The target was a Piwi domain-containing protein from the tunicate Oikopleura dioica, possibly a single domain of it. Its site combined a helix carrying leucines and acidic residues, a strand with an exposed backbone edge, and nearby loops. All structures and outcomes here were computed rather than measured, with each edit's effect inferred from a predicted interface.

Target sequence: MNSFELFSRPTMVAGLHFDPESNHRKINAAFSWDSRARKYLTGHRKVESGRNVVKELFKEGIERCSKRASNGAMPERIIIFCFLTAGAQDEENIFNSKYLKSAICGIYEAYNPKLTIIAVRKSNMGFTPPCEQANSTLQFYICPEHINARPFHCDVQLDESNIDEESLQLLCVLLSDQNNLFA

Starting 70-residue minibinder: MLTFSSLTLDNDKDVKKFIKEFKNIEKKLKELAAYFDIPEVELRAKSGDKYNILIIIINGRKYTIYIPKR

This is the structural model for those sequences.
């Protein structure tokens, strides 16, 4: 599926990260509501035992974004960027592709959007995550050369929409340029 | 929409295949740029020892993608 076909159906772009000031106790999320993935609603939840915080965040995000969308449609595809801190295993446990899929598909009965899940880390070029963390279909680095910043390592953890590799790479660059999710 | 593209090859092995792949990637970039209403994009490509390299220029902002070779 090329990127043009991807946006022909209701598609949400989401970004997740642990708040850096919260010592891994607060998850921040952003959810796009426009067709060009430029306008975002934000939310956050404290991580608490016995709560499915990811499910709560996505339920709120999907509902608020559907209200703003012109046709009220829930997304059929969700592209999720999980921004990870290097060496933070607890972030990887929560931003796990199976956990995210289970949480999102549990929001409503019979609601099963296709997910694309991309882990993003600031990285030195040449670093390769351990095999279990990198048992994905595609890895690459994005270097924003116009600024003096460390490369982003992108690791596609799940892609149920079967987006071709080049379209994924180009999409990540264009999204990073057109919005602040990678900031 | 105004787009520019260039291709740099470090060697000429499989030149025809690489040109076809570059043109396919360029087509995808132009489609995405049109979808996002981006007026100026440029694609450059080269192949290094450890990485295939794509360079995307968006309104003068340069991004380099390093793709590990298999």
């Amino acid at each position: 599926m090329n990127s043009f076909e991807l946006f022909s159906r209701p598609t949400m772009v989401a970004g997740l990260h642990f708040d850096p000031e919260s010592n891994h106790r607060k998850i921040n999320a952003a959810f796009s509501w426009d067709s060009r993935a430029r306008k975002y609603l934000t939310g956050h939840r404290k991580v608490e035992s016995g709560r499915n915080v990811v499910k709560e965040l996505f339920k709120e995000g999907i509902e608020r974004c559907s209200k703003r969308a012109s046709n009220g449609a829930m997304p059929e595809r969700i592209i999720i960027f999980c921004f990870l801190t290097a060496g933070a295993q607890d972030e990887e446990n929560i931003f796990n592709s199976k956990y995210l899929k289970s949480a999102i598909c549990g929001i409503y009965e019979a609601y099963n959007p296709k997910l694309t899940i991309i882990a993003v880390r600031k990285s030195n070029m040449g670093f390769t995550p351990p095999c279990e963390q990198a048992n994905s279909t595609l890895q690459f680095y994005i270097c924003p050369e116009h600024i003096n910043a460390r490369p982003f390592h992108c690791d596609v953890q799940l892609d149920e929409s079967n987006i071709d590799e080049e379209s994924l790479q180009l999409l990540c660059v264009l999204l990073s340029d057109q919005n602040n999710l990678f900031a | 929409m105004l787009t520019f593209s260039s291709l740099t090859l470090d060697n000429d092995k499989d030149v025809k295949k690489f040109i076809k792949e570059f043109k396919n990637i360029e087509k995808k970039l132009k489609e995405l740029a049109a979808y996002f209403d981006i007026p100026e994009v440029e694609l450059r490509a080269k192949s290094g020892d450890k990485y295939n390299i794509l360079i995307i220029i968006i309104n003068g902002r340069k991004y380099t993608i390093y793709i590990p070779k298999r």

The binder's first helix lay against the target helix around Leu170, while its third strand paired with the target from Tyr141 to Glu145. Residues numbered above 100 belong to the target, and lower numbers are the binder's unless stated otherwise. Each variant was built on, and compared with, the best design so far, called the reference.

Given Asp37Glu/Lys62His/Thr64Phe, predicted binding stayed level, and the starting design remained the reference. The longer Glu37, in a loop, formed salt bridges with the target's Arg36 and Arg38. On the third strand, however, His62 lost the backbone bonding to His146, and Phe64 could not replace threonine's hydrogen bond to Glu145. Gains and losses may have cancelled.

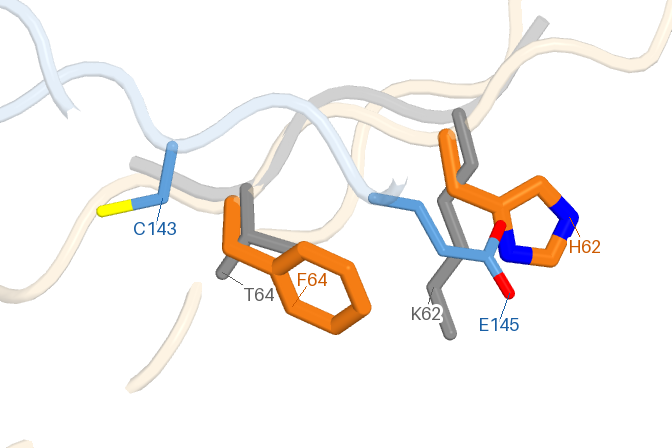
Lys62His/Thr64Phe beside Cys143 and Glu145, with old side chains in gray, new ones in orange and target residues in blue. Dashes in these pictures mark polar contacts in a single prediction; the text goes by what most predictions agree on, which may be fewer bonds.

With Asp37Ala/Arg61Asn/Lys62Glu adopted, the target was predicted to be held more weakly. Ala37 only grazed the target. Asn61 reduced arginine's salt bridge with Asp177 to a hydrogen bond and left His146, while Glu62 placed an acid against Glu145. Both strand edits removed positive charge from an acidic neighborhood, a plausible cost.

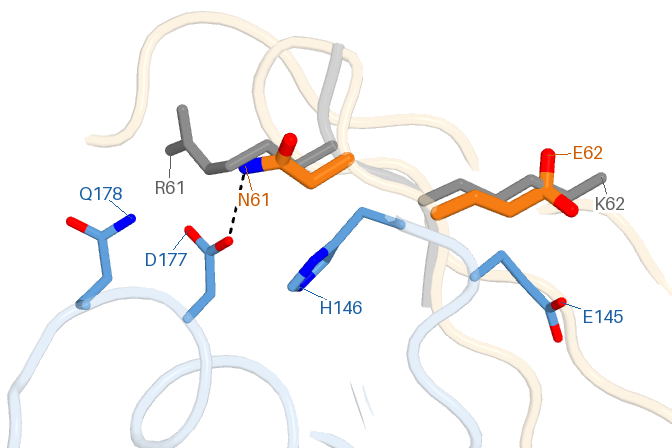
Arg61Asn/Lys62Glu near Glu145, His146 and Asp177.

The Ile56Phe/Lys62Arg/Thr64Trp variant was dropped, with far worse predicted binding. Phe56, on the second strand, still met Leu170 and Val173, Arg62 gained a salt bridge to Glu145, and Trp64 retained threonine's partners. These contacts did not explain the decline.

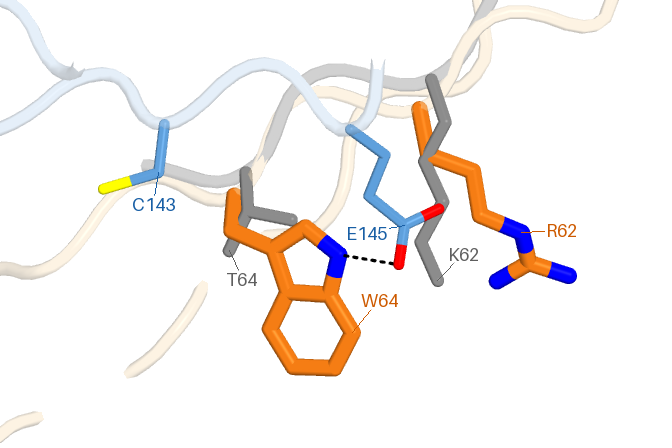
Lys62Arg/Thr64Trp beside Cys143 and Glu145.

Owing to Lys28Tyr/Leu32Met/Ile56Arg, the modelled complex weakened sharply, and the binder could not be placed reliably. Lys28 had paired with Asp164 and Glu166, and Leu32 had nestled against Leu170, Leu171 and Leu174. Arginine at 56 also brought charge where isoleucine had covered hydrophobic surface. Any of these changes could have been responsible.

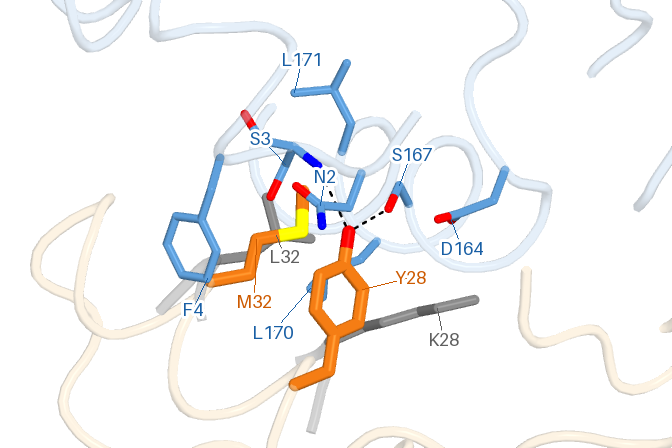
Lys28Tyr/Leu32Met with Asp164, Leu170 and Leu171.

Given Ala33Val/Lys62His/Ile65Arg, predicted binding fell steeply, leaving no trustworthy arrangement. Ala33 had only brushed Leu174, and His62 had already appeared in a level variant. Suspicion fell mainly on Arg65, since the isoleucine it replaced had rested on nonpolar Phe140 and Val173.

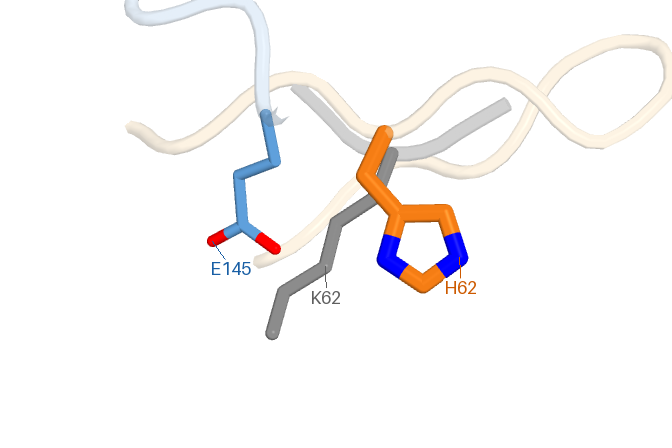
Lys62His beside Glu145.

With Leu29Val/Ile38Val/Tyr63Gln in place, the expected hold on the target was much weaker, and the binder's position was again uncertain. The valines shortened side chains that had reached Leu170 and Gln178. Glutamine removed a ring that had lain on Pro144, His146 and Val173 and hydrogen-bonded to Asp177. Thinner hydrophobic packing was a possible cause.

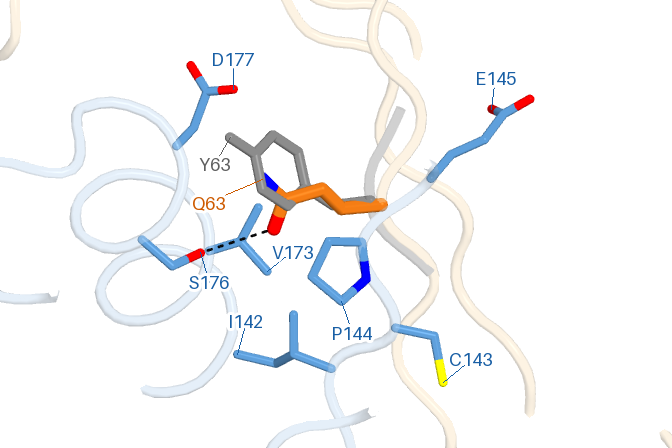
Tyr63Gln among Pro144, Val173 and Asp177.

The Leu29Trp/Tyr66Leu/Ile67Leu variant was set aside, as it was predicted to bind worse. Trp29 reached Leu174 as well as Leu170, but Leu67 drew back from Gln169. Leu66 touched Phe127 while giving up tyrosine's packing and backbone bonding with Tyr141, suggesting a looser strand pairing.

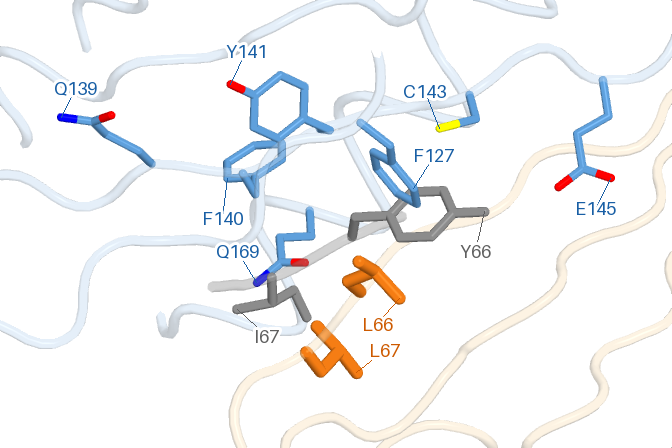
Tyr66Leu/Ile67Leu near Phe127, Tyr141 and Gln169.

Owing to Asn24Arg/Tyr51Phe/Tyr63Trp, the predicted complex strengthened, and this variant became the reference. Asn24 had made no lasting contact, whereas arginine reached from the helix to form a salt bridge with Glu166. Phe51 stayed on Tyr141 but lost the hydrogen bond to Gly126. Trp63 spread onto Ile142, Cys143 and Ser176 while still bonding to Asp177. Either the new charge pair or the broader ring could have helped.

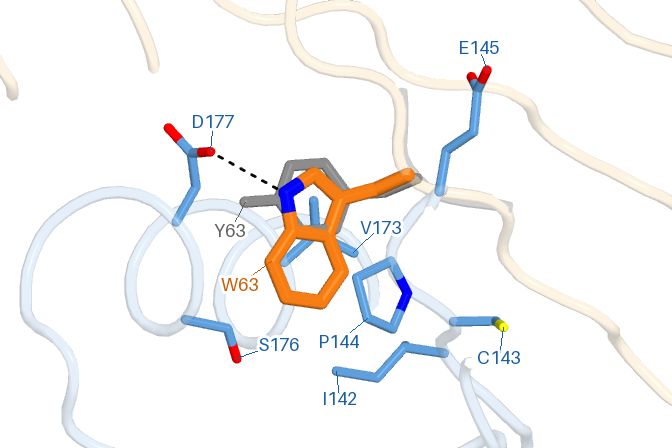
Tyr63Trp among Ile142, Pro144, Val173, Ser176 and Asp177.

Given Leu29Val/Ile58Met/Lys62Ile, predicted binding dropped far below the new reference. Met58 retained Leu174 and Asp177 as partners, but Ile62 forfeited the salt bridge that lysine now made with Glu145. Val29 no longer reached Leu174. Both variants containing Val29 fared very poorly, hinting that valine was too short here.

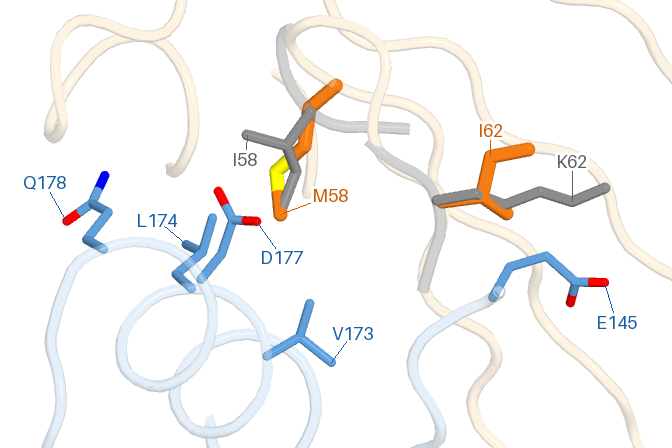
Ile58Met/Lys62Ile near Glu145, Leu174 and Asp177.

Once Glu21Phe/Tyr35His/Trp63Thr was adopted, the target was predicted to be held more tightly, making this the next reference. Glu21 had sat close to the like-charged Glu166. Phenylalanine, though scarcely in contact, probably relieved that repulsion, and Arg24 now lay against Glu166. His35 preserved tyrosine's contacts with the target's Phe7, Ser35 and Arg36. Thr63 kept only Pro144 and Val173, so neither a large ring nor a bond to Asp177 appeared essential there.

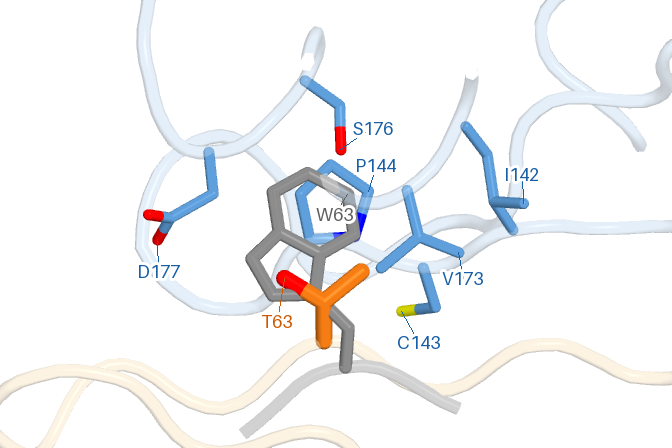
Trp63Thr beside Pro144, Val173 and Asp177.

The Phe51Pro/Arg61Tyr/Ile67Phe variant was discarded for worse predicted binding. Pro51, a poor fit for a strand, let go of Phe127 and Tyr141, and Phe67 left Gln169. Tyr61 lay against Pro144 and Asp177 but could form no salt bridge. The binder also shifted on the target, perhaps because these anchors were gone.

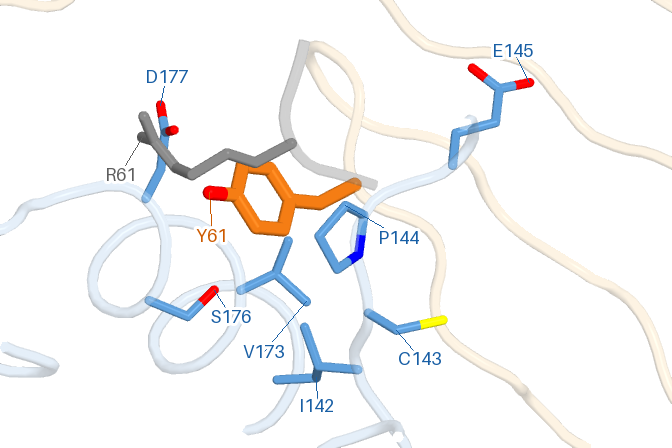
Arg61Tyr near Pro144 and Asp177, with the old binder overlaid on the new pose.

Owing to Arg24Lys/Phe36Tyr/Arg70Phe, the modelled complex weakened. Lys24 preserved the salt bridge to Glu166, and Phe70 lost only a marginal contact with Glu165. Tyr36 hydrogen-bonded to the backbone of the target's Arg36 but left Leu171 and Leu175. The hydroxyl may have drawn the ring out of its hydrophobic seat.

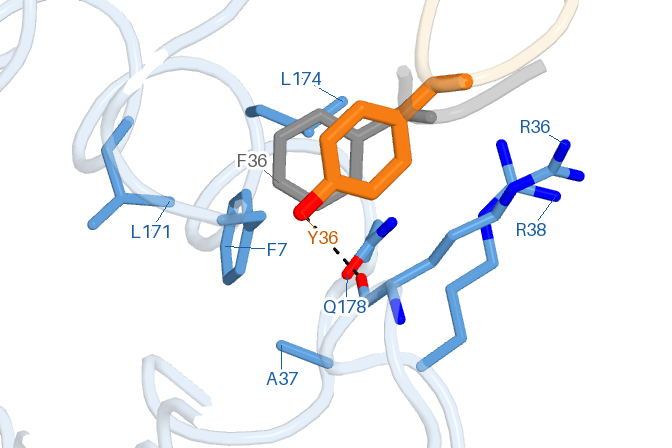
Phe36Tyr among the target's Phe7, Arg36, Arg38, Leu171 and Leu174.

Given Arg61Ile/Lys62Tyr/Thr64Gln, predicted binding dropped. Tyr62 and Gln64 maintained the backbone pairing, which does not directly involve side chains. Ile61, however, left His146 and hardly reached Asp177. As with asparagine and tyrosine at this position, losing the salt bridge was a likely cost.

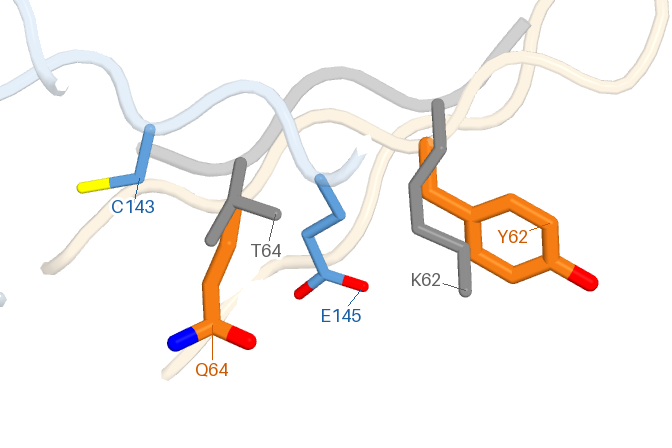
Lys62Tyr/Thr64Gln beside Cys143 and Glu145.

With Lys28Thr/Ile56Met/Tyr66Leu adopted, the expected grip on the target loosened. Thr28 touched the target helix but surrendered the salt bridges to Asp164 and Glu166. Met56 added contact with Leu170, while Leu66 stayed paired with Tyr141 and lost Phe127. The extra helix packing apparently did not make up for the missing charge and ring.

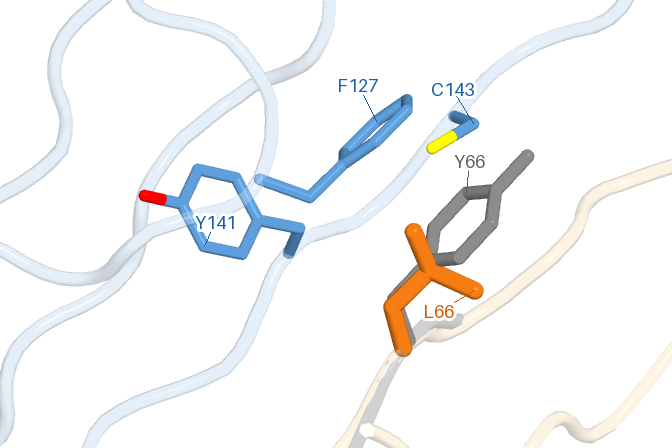
Tyr66Leu near Phe127, Tyr141 and Cys143.

The Ile25Val/Asp37Glu/Ile65Leu variant brought neither predicted gain nor loss, so the reference stood. Val25 still met Glu166 and Leu170, and Leu65 kept Phe140, Gln169 and Val173, losing Ile142. Glu37 again paired with the target's Arg36 and Arg38, and again the variant showed no net benefit.

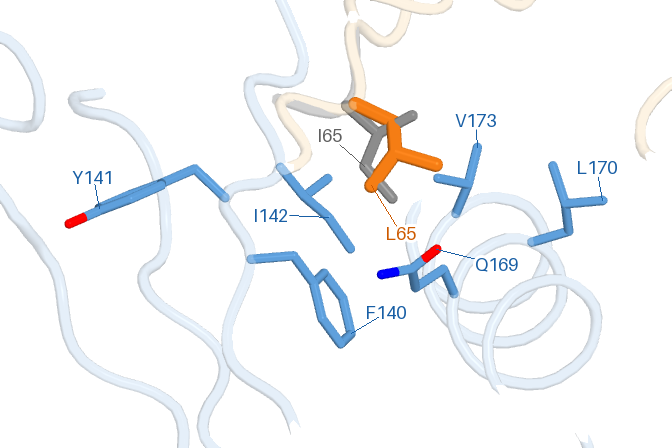
Ile65Leu among Phe140, Ile142, Gln169 and Val173.

Owing to Lys28Arg/Glu31Leu/Ile65Phe, the predicted complex weakened greatly. Arg28 kept the salt bridge to Asp164 but not to Glu166, and Leu31 picked up the target's Phe4. Phe65 traded Phe140 for Leu170, while Leu32 slipped off Ser167 and Leu171. Since leucine had been tolerated at 65, the ring may have been too bulky for the space between target strand and helix.

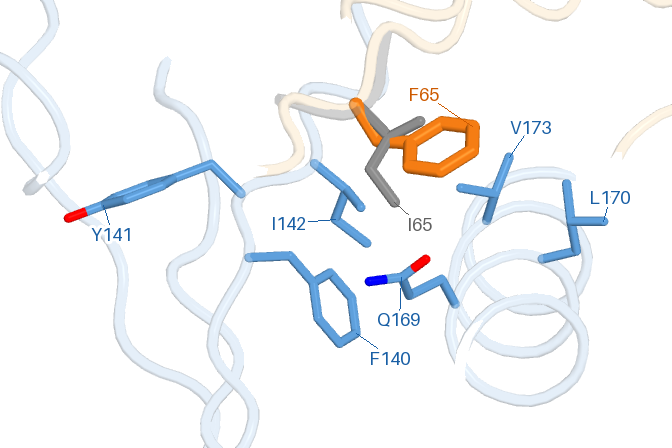
Ile65Phe among Phe140, Ile142, Leu170 and Val173.

Given Phe21Ile/Lys62Arg/Arg70Lys, predicted binding declined. Ile21 remained at the fringe of Glu166, Arg62 made the same contacts with Glu145 as lysine, and Lys70 lost a faint touch on Glu165. Elsewhere, Arg24 no longer lay against Glu166, but such small changes offered no clear explanation.

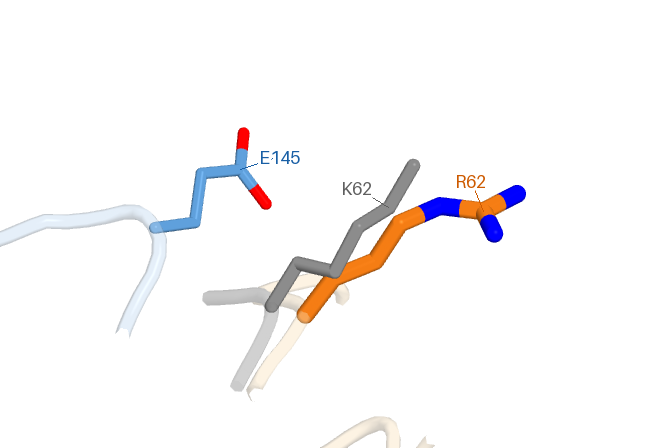
Lys62Arg beside Glu145.

The best design overall was therefore the Glu21Phe/Tyr35His/Trp63Thr variant, which also carried Asn24Arg/Tyr51Phe and was predicted to bind far better than the start.

Final sequence: MLTFSSLTLDNDKDVKKFIKFFKRIEKKLKELAAHFDIPEVELRAKSGDKFNILIIIINGRKTTIYIPKR

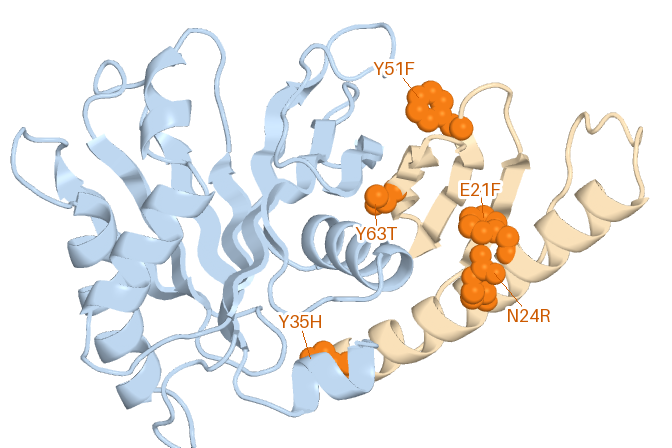
The final complex, with the target in pale blue, the binder in pale orange and side chains differing from the start as orange spheres.

Because edits always came in groups, the lessons for single positions remain inferences. Against the target's leucine patch, the predictions favored hydrophobic Leu29, Leu32 and Phe36, with isoleucine or valine at 25 and Ile56 beside Val173. Along its acidic rim, they favored Arg24 and Lys28 facing Glu166 and Asp164, Arg61 facing Asp177, and a neutral residue at 21.

On the strand side, they favored backbone pairing through positions 62, 64 and 66, aromatic rings at 51 and 66 against Phe127 and Tyr141, and isoleucine or leucine at 65. Position 63 accepted both tryptophan and threonine over Pro144 and Val173. The predictions argued against valine at 29, arginine or phenylalanine at 56 or 65, acids next to Glu145 or Glu166, and the loss of positive charge at 28 or 61.